# Shaping a minibinder for a deazaflavin-dependent oxidoreductase

Our target is a nitroreductase family deazaflavin-dependent oxidoreductase from Actinomycetes, possibly just one domain of it.

Target sequence: MKVIERPAPPTGVLRWLARLPIHLFRARLGWMFGTRVMLLTHTGRVSGRERRVVIEIVNHDDLRSGHIICCSGFGEKADWYKNVLRTPEVTVQVGTRAMRATATPLSADEGAEAMARYAERHPRAARKLARVMGFEVDGSESDFRAVGRERPFVRFTARA

Starting binder, 89 residues: GDDDEAAAAVGDAAFLAFMDFVEAAMDEDDDAFKSAFEELKSKIVVAYRFLLNKGSERGRRKAIAYFLFFLLISIVYSIVARRRRRRRQ

The predicted pose of the binder on its target:
Amino acid sequence: MKVIERPAPPTGVLRWLARLPIHLFRARLGWMFGTRVMLLTHTGRVSGRERRVVIEIVNHDDLRSGHIICCSGFGEKADWYKNVLRTPEVTVQVGTRAMRATATPLSADEGAEAMARYAERHPRAARKLARVMGFEVDGSESDFRAVGRERPFVRFTARA
Amino acid sequence: GDDDEAAAAVGDAAFLAFMDFVEAAMDEDDDAFKSAFEELKSKIVVAYRFLLNKGSERGRRKAIAYFLFFLLISIVYSIVARRRRRRRQ
């Protein structure tokens, strides 16, 4: 795999468009994008207040397993990732369903496997996710596994 | 059941097409941008028709959401396409 410079953040109308999924979930329209993304409500590690982010579910076709797996595209520096490490008790919303969940970081090996399985089932989406994470892959399983080892993954499981 | 899975599938397809549209909007390839726009419109129409075919009030309200989304992406396409033409002149 090659490390690439991530695209510059969009501005103006394009920035608003790229952030549209958050707006949809806040308007209770998250179901429009199926089960591919979720709204994560987490606790700010400094402020203690609720924060919200929309993140891609890499096992969106296996949610009957009882857990949700997501990747931190911006790595360990992403605010939501740091926040769930400090306060793993969160709320996740997929479609119209919201549930209380516990966030558990995955090991590098677990991340590699999650990315490899995502790429096997959805190769085009996985290549796009790799680009968001700052990587260009050759399409091989080994490249996708390398990407999965380089960025942290988090598992969300239901809690009472 | 089967209806919930079908609804998720049309929504998933719309999401992927939307992300392609956003990415293409940042590229300087006008043909790719138009293709991504047409593909996104196609996926929205499929979702819209699926929900109208339910025949329920809830289905009609959900279909309206996709119709408004269709209008929104069409407006964004027009704005971005016009801006790109001006940059090249």

The site on the target combines an oily helical surface, including Trp16, Leu17, Leu20, Trp31, Met32 and Phe33, with a loop carrying Thr35 and Arg36. Glu56 and Lys128 add charge. The binder meets this site with its first and third helices.

Every structure and outcome here is computed, not measured. Each trial mutates the best design so far and is compared with it.

## Trial 1

Binder Asp20 forms salt bridges with target Arg124 and Lys128, and binder Glu23 also pairs with Lys128. Binder Ala25 grazes target Leu14, while Lys62 rests on target Trp31. Is Asp20Gln with Glu23Val, Ala25Glu and Lys62Glu an upgrade?

No, it is a large predicted downgrade, with no reliable placement of the binder. Removing acids that face positive charges may hurt, as may adding them beside oily residues.

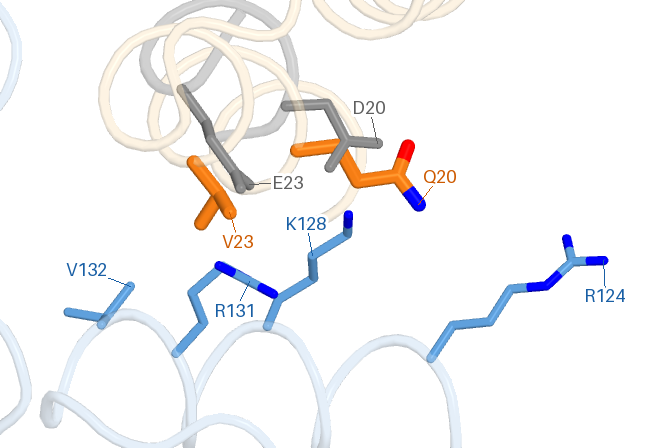
Binder Asp20Gln and Glu23Val near target Arg124, Lys128 and Arg131, with old side chains gray, new ones orange and target residues blue. Only one of the repeated predictions is pictured each time, with dashes for its possible hydrogen bonds; only those that persist from model to model count as bonds in the text.

## Trial 2

Binder Asp12 hydrogen-bonds to the backbone of target Thr35 and Arg36. Binder Ala14 brushes target Met32, Phe15 lies against target Phe33, Arg36 and Val37, and Lys62 meets target Trp31. Are Asp12Ser, Ala14Val, Phe15Tyr and Lys62Arg harmful or helpful to the complex?

Helpful, by prediction, and we keep them. Ser12 retains the bond to target Thr35, Val14 reaches target Phe33, Tyr15 extends to target Glu56, and Arg62 stays on target Trp31. Fuller packing may explain the gain, though no mutation can be credited alone.

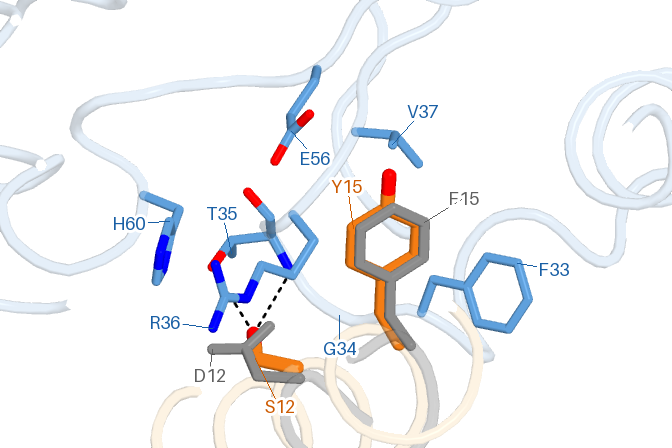
Binder Phe15Tyr and Asp12Ser beside target Phe33, Thr35, Arg36 and Glu56.

## Trial 3

Binder Ser12 bonds to the backbone of target Thr35 and leans on Arg36. Would the binder bind better or worse after Ser12Asn?

Better, the model predicts, so Asn12 stays. It bonds to the backbone of both target residues, as the original aspartate did. The longer side chain probably spans this loop better than serine, and the gain comes despite binder Glu23 losing a salt bridge to target Arg131.

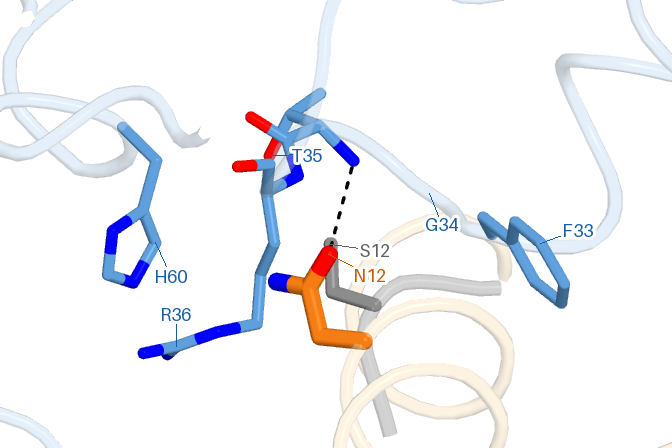
Binder Ser12Asn beside target Gly34, Thr35 and Arg36.

## Trial 4

Binder Phe18 nestles among target Leu17, Leu20, Pro21 and Phe33, and Ala8 skims target Gly34 and Thr35. Binder Arg62 and Ala65 touch target Trp31, with Ala65 also reaching Met32. Do Ala8Gln, Phe18Arg, Arg62Lys and Ala65Pro make a stronger binder?

No, a much weaker one is predicted. Arg18 bonds to the backbone of target Leu17 and Ala18, but brings charge into an oily patch. Proline may distort the binder's third helix, where Tyr66, Leu72 and Val76 all lose contacts. Either could be responsible.

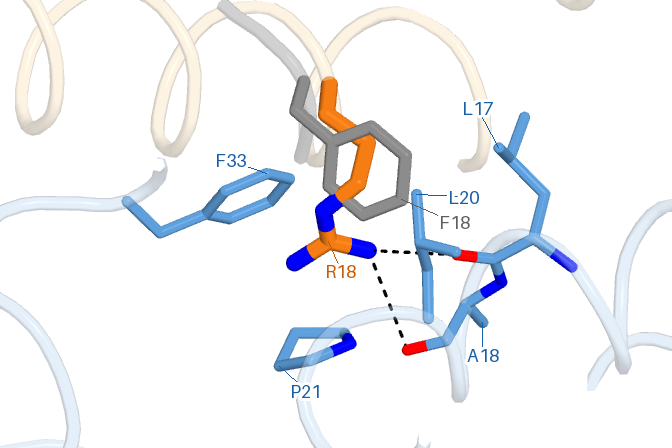
Binder Phe18Arg among target Leu17, Ala18, Leu20, Pro21 and Phe33.

## Trial 5

Binder Arg83, late in the third helix, only just reaches target Val13. Does Arg83Met gain or lose affinity?

Neither; predicted affinity is conserved, and Arg83 stays. Methionine finds no lasting contact, so this position seems too peripheral to matter.

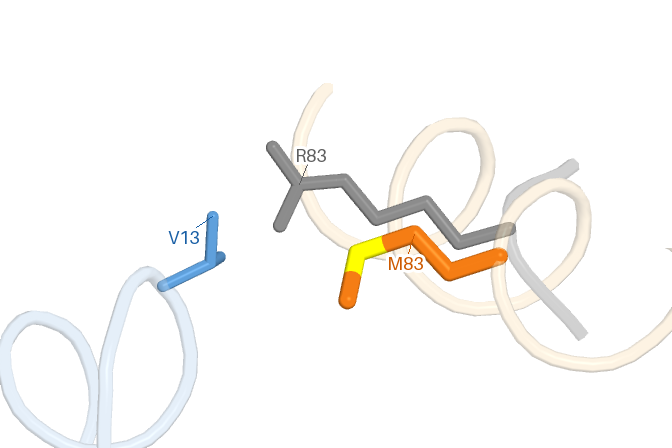
Binder Arg83Met near target Val13.

## Trial 6

Binder Val22 sits against target Leu17 and Ala18. Is Val22Ile an upgrade?

No, more of a sidegrade in the model, so valine remains. Isoleucine touches the same residues. Elsewhere, binder Ala25 and Ile73 gain contacts while Leu72 loses one, suggesting a reshuffle without net benefit.

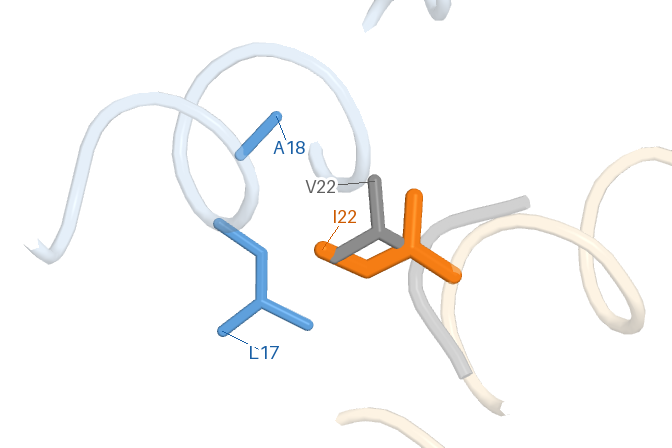
Binder Val22Ile beside target Leu17 and Ala18.

## Trial 7

Binder Leu16 lies along target Arg36, and Leu72 against target Trp16 and Leu20. Binder Arg62 and Tyr66 meet target Trp31, and Tyr66 also contacts Met32 and bonds to its backbone. Are Leu16Asp, Arg62Leu, Tyr66Leu and Leu72Trp harmful or helpful?

Very harmful, by prediction: no convincing complex emerges. The binder may have lost its hold around target Trp31, or the bulky tryptophan may not fit. We cannot separate these possibilities.

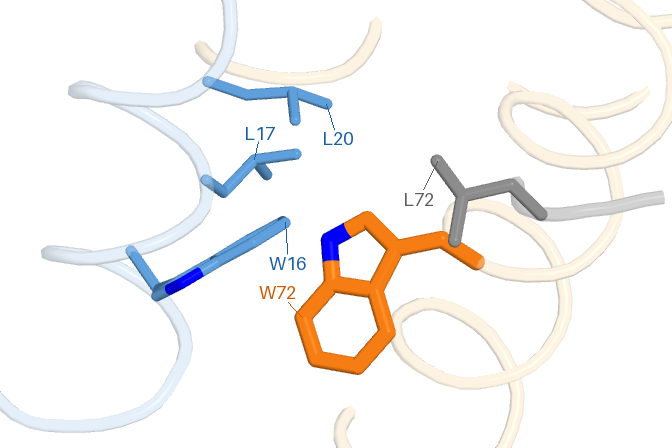
Binder Leu72Trp near target Trp16, Leu17 and Leu20.

## Trial 8

Return to binder Phe18, among target Leu17, Leu20, Pro21 and Phe33. Would binding be better or worse after Phe18His?

Neither; predicted binding is similar, and we keep phenylalanine. Histidine gives up target Pro21 but bonds to the backbone of Leu17. A flat ring seems to serve here even when it is more polar.

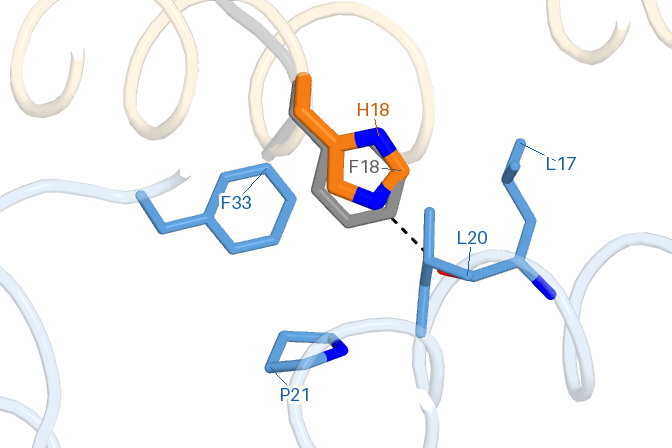
Binder Phe18His among target Leu17, Leu20, Pro21 and Phe33.

## Trial 9

Binder Leu16 rests on target Arg36, Glu23 now only grazes target Lys128, and Ala65 touches target Trp31 and Met32. Binder Ser74 has no regular partner. Do Leu16Ser, Glu23Leu, Ala65His and Ser74Arg give a stronger binder?

Yes, stronger in the model, and this becomes the best design so far. Ser16 hydrogen-bonds to target Arg36, His65 adds target Leu29 to its contacts, and binder Tyr15 now bonds to target Glu56. Leu23 merely brushes target Val132, Arg74 stays clear, and binder Asp20 loses its bridge to target Arg124. The new hydrogen bonds and broader packing plausibly outweigh that loss.

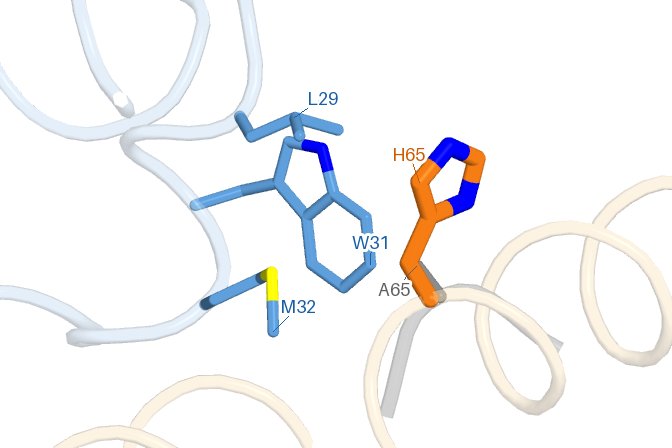
Binder Ala65His beside target Leu29, Trp31 and Met32.

## Trial 10

Binder Glu5 forms a salt bridge with target Arg64, and Met26 meets target Pro10. Binder Leu72 touches target Trp16 and Leu20, while Ile73 skims target Leu17. Do Glu5Ala, Met26Lys, Leu72Ile and Ile73Met gain or lose affinity?

Neither; computed affinity holds, and the set is dropped. The salt bridge disappears, Lys26 makes only glancing contacts, and Ile72 lets go of target Leu20. Met73 settles against target Leu17, which may compensate, or the lost contacts may be worth little.

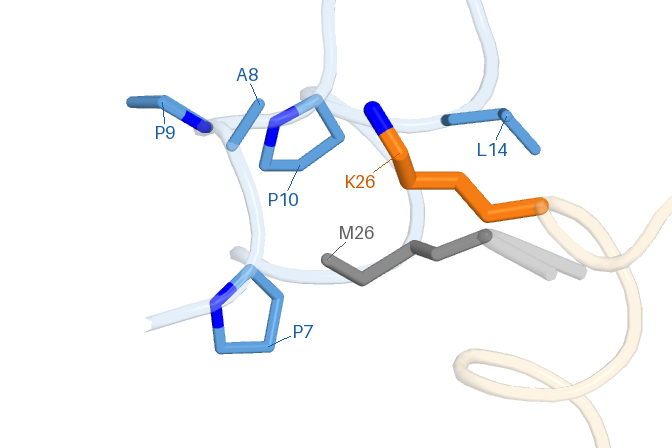
Binder Met26Lys near target Ala8, Pro9, Pro10 and Leu14.

## Trial 11

Binder Tyr15 lies across target Phe33, Arg36 and Val37 and bonds to Glu56. Binder Phe18 occupies the patch by target Leu17, His65 meets target Leu29, Trp31 and Met32, and Arg84 is unengaged. Is Tyr15Trp with Phe18Tyr, His65Val and Arg84Lys an upgrade?

No, a predicted sidegrade, which we leave behind. Trp15 also bonds to target Glu56, and Val65 keeps histidine's partners. Tyr18 trades target Leu20 and Phe33 for a bond to the Leu17 backbone, while binder Glu5 and Asn12 lose polar contacts. Preserving both rings may be what keeps the result level.

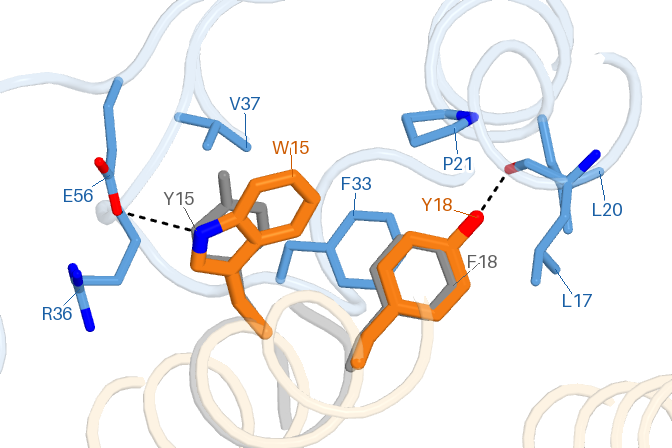
Binder Tyr15Trp and Phe18Tyr with target Leu17, Pro21, Phe33, Arg36 and Glu56.

## Trial 12

Binder Val10, in the first helix, makes no persistent contact with the target. Is Val10Leu harmful or helpful?

Neither; it is roughly neutral in the model, and valine stays. Leucine does not engage the target either, which probably explains the indifference.

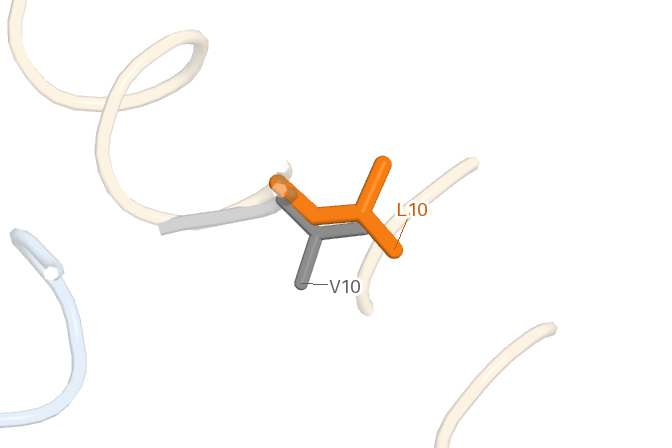
Binder Val10Leu, with no target residue close enough to draw.

## Trial 13

Recall that binder Glu5 pairs with target Arg64, Phe18 sits by target Leu17 and Phe33, Met26 meets target Pro10, and His65 lies by target Trp31. Would binding be better or worse after Glu5Ala, Phe18Tyr, Met26Tyr and His65Asn?

Neither; it is expected to be similar, so nothing carries forward. The new residues at binder positions 18, 26 and 65 keep their predecessors' partners, and Tyr18 adds a bond to the target Leu17 backbone. The salt bridge again goes without evident cost, suggesting it is dispensable.

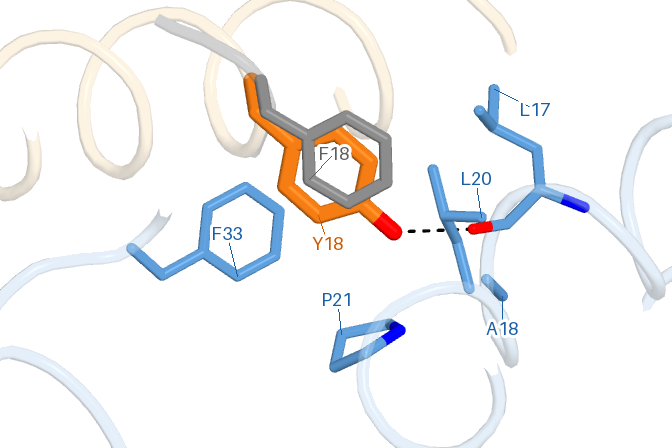
Binder Phe18Tyr among target Leu17, Leu20, Pro21 and Phe33.

## Trial 14

Binder Asp4 brushes target Arg97, and Tyr15 stretches from target Phe33 to Glu56. Binder Arg62 and Tyr66 rest on target Trp31, with Tyr66 bonded to the Met32 backbone. Do Asp4Gln, Tyr15Lys, Arg62Tyr and Tyr66Leu make a stronger binder?

No, the prediction is far weaker, with no dependable binding arrangement. Lysine could in principle pair with target Glu56, but it lacks a ring and would sit near the positive Arg36. Binder positions 62 and 66 also change together, as in trial 7, and remain suspects.

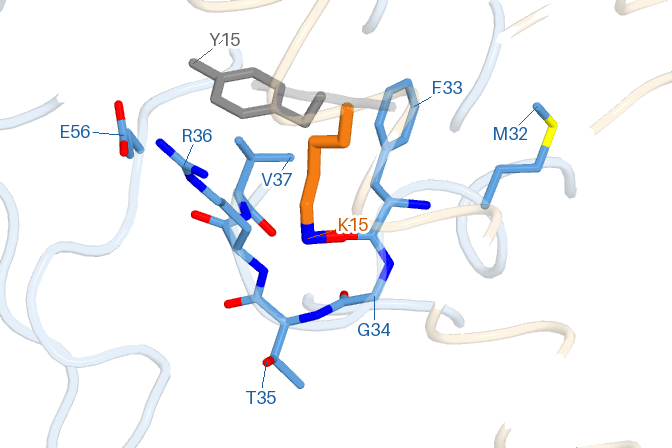
Binder Tyr15Lys near target Phe33, Arg36, Val37 and Glu56.

## Trial 15

Binder Gly11 skims target Met32, Phe33 and Gly34, Met26 meets target Pro10, and Leu51 grazes target Trp31. Binder Phe69 lies against target Leu20, Met32 and Phe33. Do Gly11Val, Met26Tyr, Leu51Asn and Phe69Leu gain or lose affinity?

They lose a great deal of predicted affinity. Leu69 reaches only target Met32, and Asn51 loses touch. Val11 presses against target Phe33 and Gly34, while binder Glu5, Asn12 and Tyr15 lose polar contacts. Tyr26 was tolerated in trial 13, so suspicion falls on the others, especially the lost ring at 69.

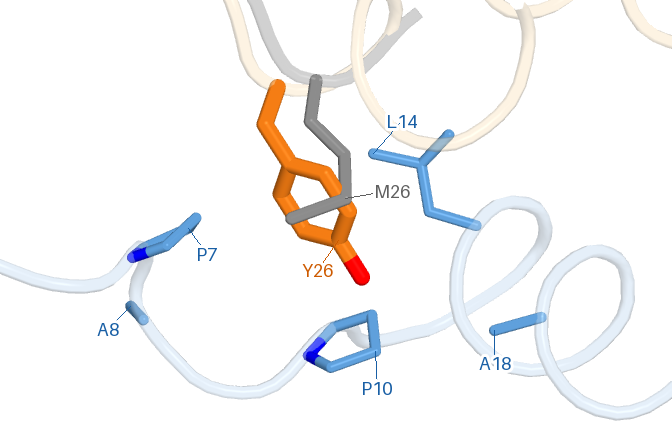
Binder Met26Tyr near target Pro7, Pro10 and Leu14.

## Trial 16

Binder Gly11 lies close to target Gly34, Val14 touches target Phe33, and Asp27 is unengaged in a loop. Binder Tyr66 contacts target Trp31 and Met32, bonding to the latter's backbone. Is Gly11Leu with Val14Gln, Asp27Glu and Tyr66Met an upgrade?

No, another predicted sidegrade, and it is not kept. Leu11 and Met66 both contact target Trp31 and Met32, while binder His65 withdraws from them. Tyr66's bond to the target Met32 backbone is gone, but Gln14 makes one, perhaps compensating. Position 11 can evidently accept some bulk.

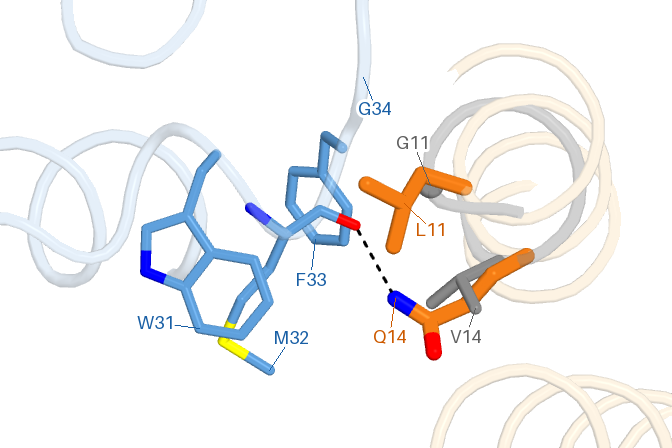
Binder Gly11Leu and Val14Gln beside target Trp31, Met32, Phe33 and Gly34.

## Trial 17

Binder Tyr15, Phe18 and Phe69 all touch target Phe33, and Leu51 brushes target Trp31. Are Tyr15Arg, Phe18Met, Leu51Glu and Phe69Leu harmful or helpful?

Severely harmful, by prediction; the model cannot place the binder with any assurance. Stripping these rings probably dismantles the cluster around target Phe33, although the new charges may contribute too.

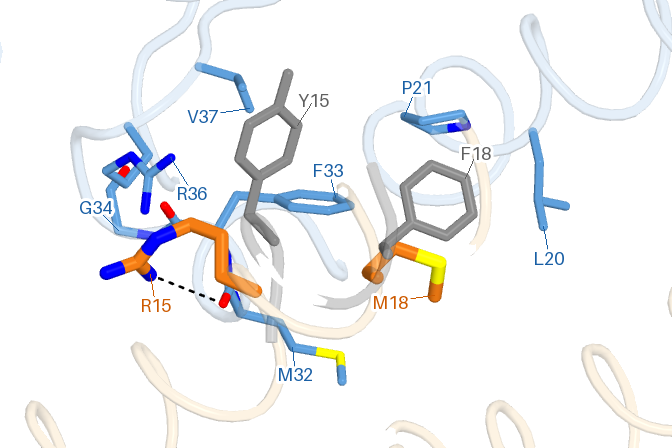
Binder Tyr15Arg and Phe18Met near target Leu20, Pro21, Phe33 and Arg36.

## What does this target want?

The overall best is the design from trial 9, with a confidently modelled interface and a far better prediction than the start. It carries Asp12Asn, Ala14Val, Phe15Tyr, Leu16Ser, Glu23Leu, Lys62Arg, Ala65His and Ser74Arg.

Final binder: GDDDEAAAAVGNAVYSAFMDFVLAAMDEDDDAFKSAFEELKSKIVVAYRFLLNKGSERGRRRAIHYFLFFLLIRIVYSIVARRRRRRRQ

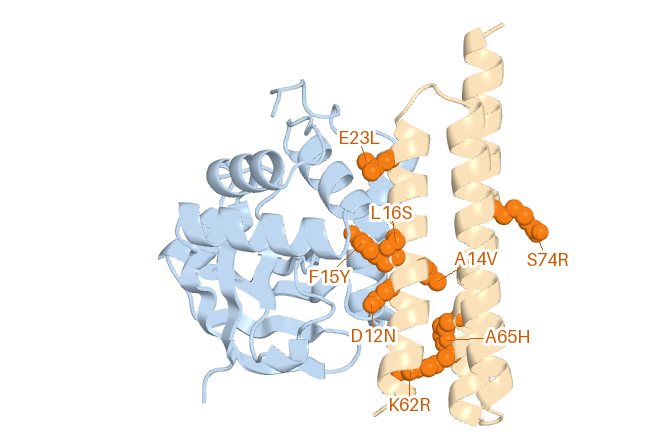
The final complex, with the target pale blue, the binder pale orange and side chains that differ from the start as orange spheres.

The predictions favor aromatic rings at binder positions 15, 18 and 69, gathered around target Phe33. At 15, tyrosine or tryptophan can also bond to target Glu56. Position 18 accepts phenylalanine, histidine or tyrosine, and 69 appears best left as phenylalanine.

Beside target Thr35 and Arg36, they favor compact hydrogen-bonding residues: asparagine over serine at binder position 12, the only gain isolated to one mutation, and serine at 16. Around target Trp31 and Met32, they favor binder Arg62, His65 and Tyr66, though 65 and 66 tolerate some alternatives. Oily side chains at binder positions 21, 22, 72 and 76 cover the target's Leu17 helix, and binder Asp20 pairs with target Lys128.

The predictions argue against positive charges at binder positions 15 or 18, leucine at 66 or 69, proline at 65, and removing the acids at 20 and 23 together. Each appeared only alongside other mutations, so these warnings are inferences. Changes at peripheral binder positions such as 5, 10 and 83 are expected to achieve little.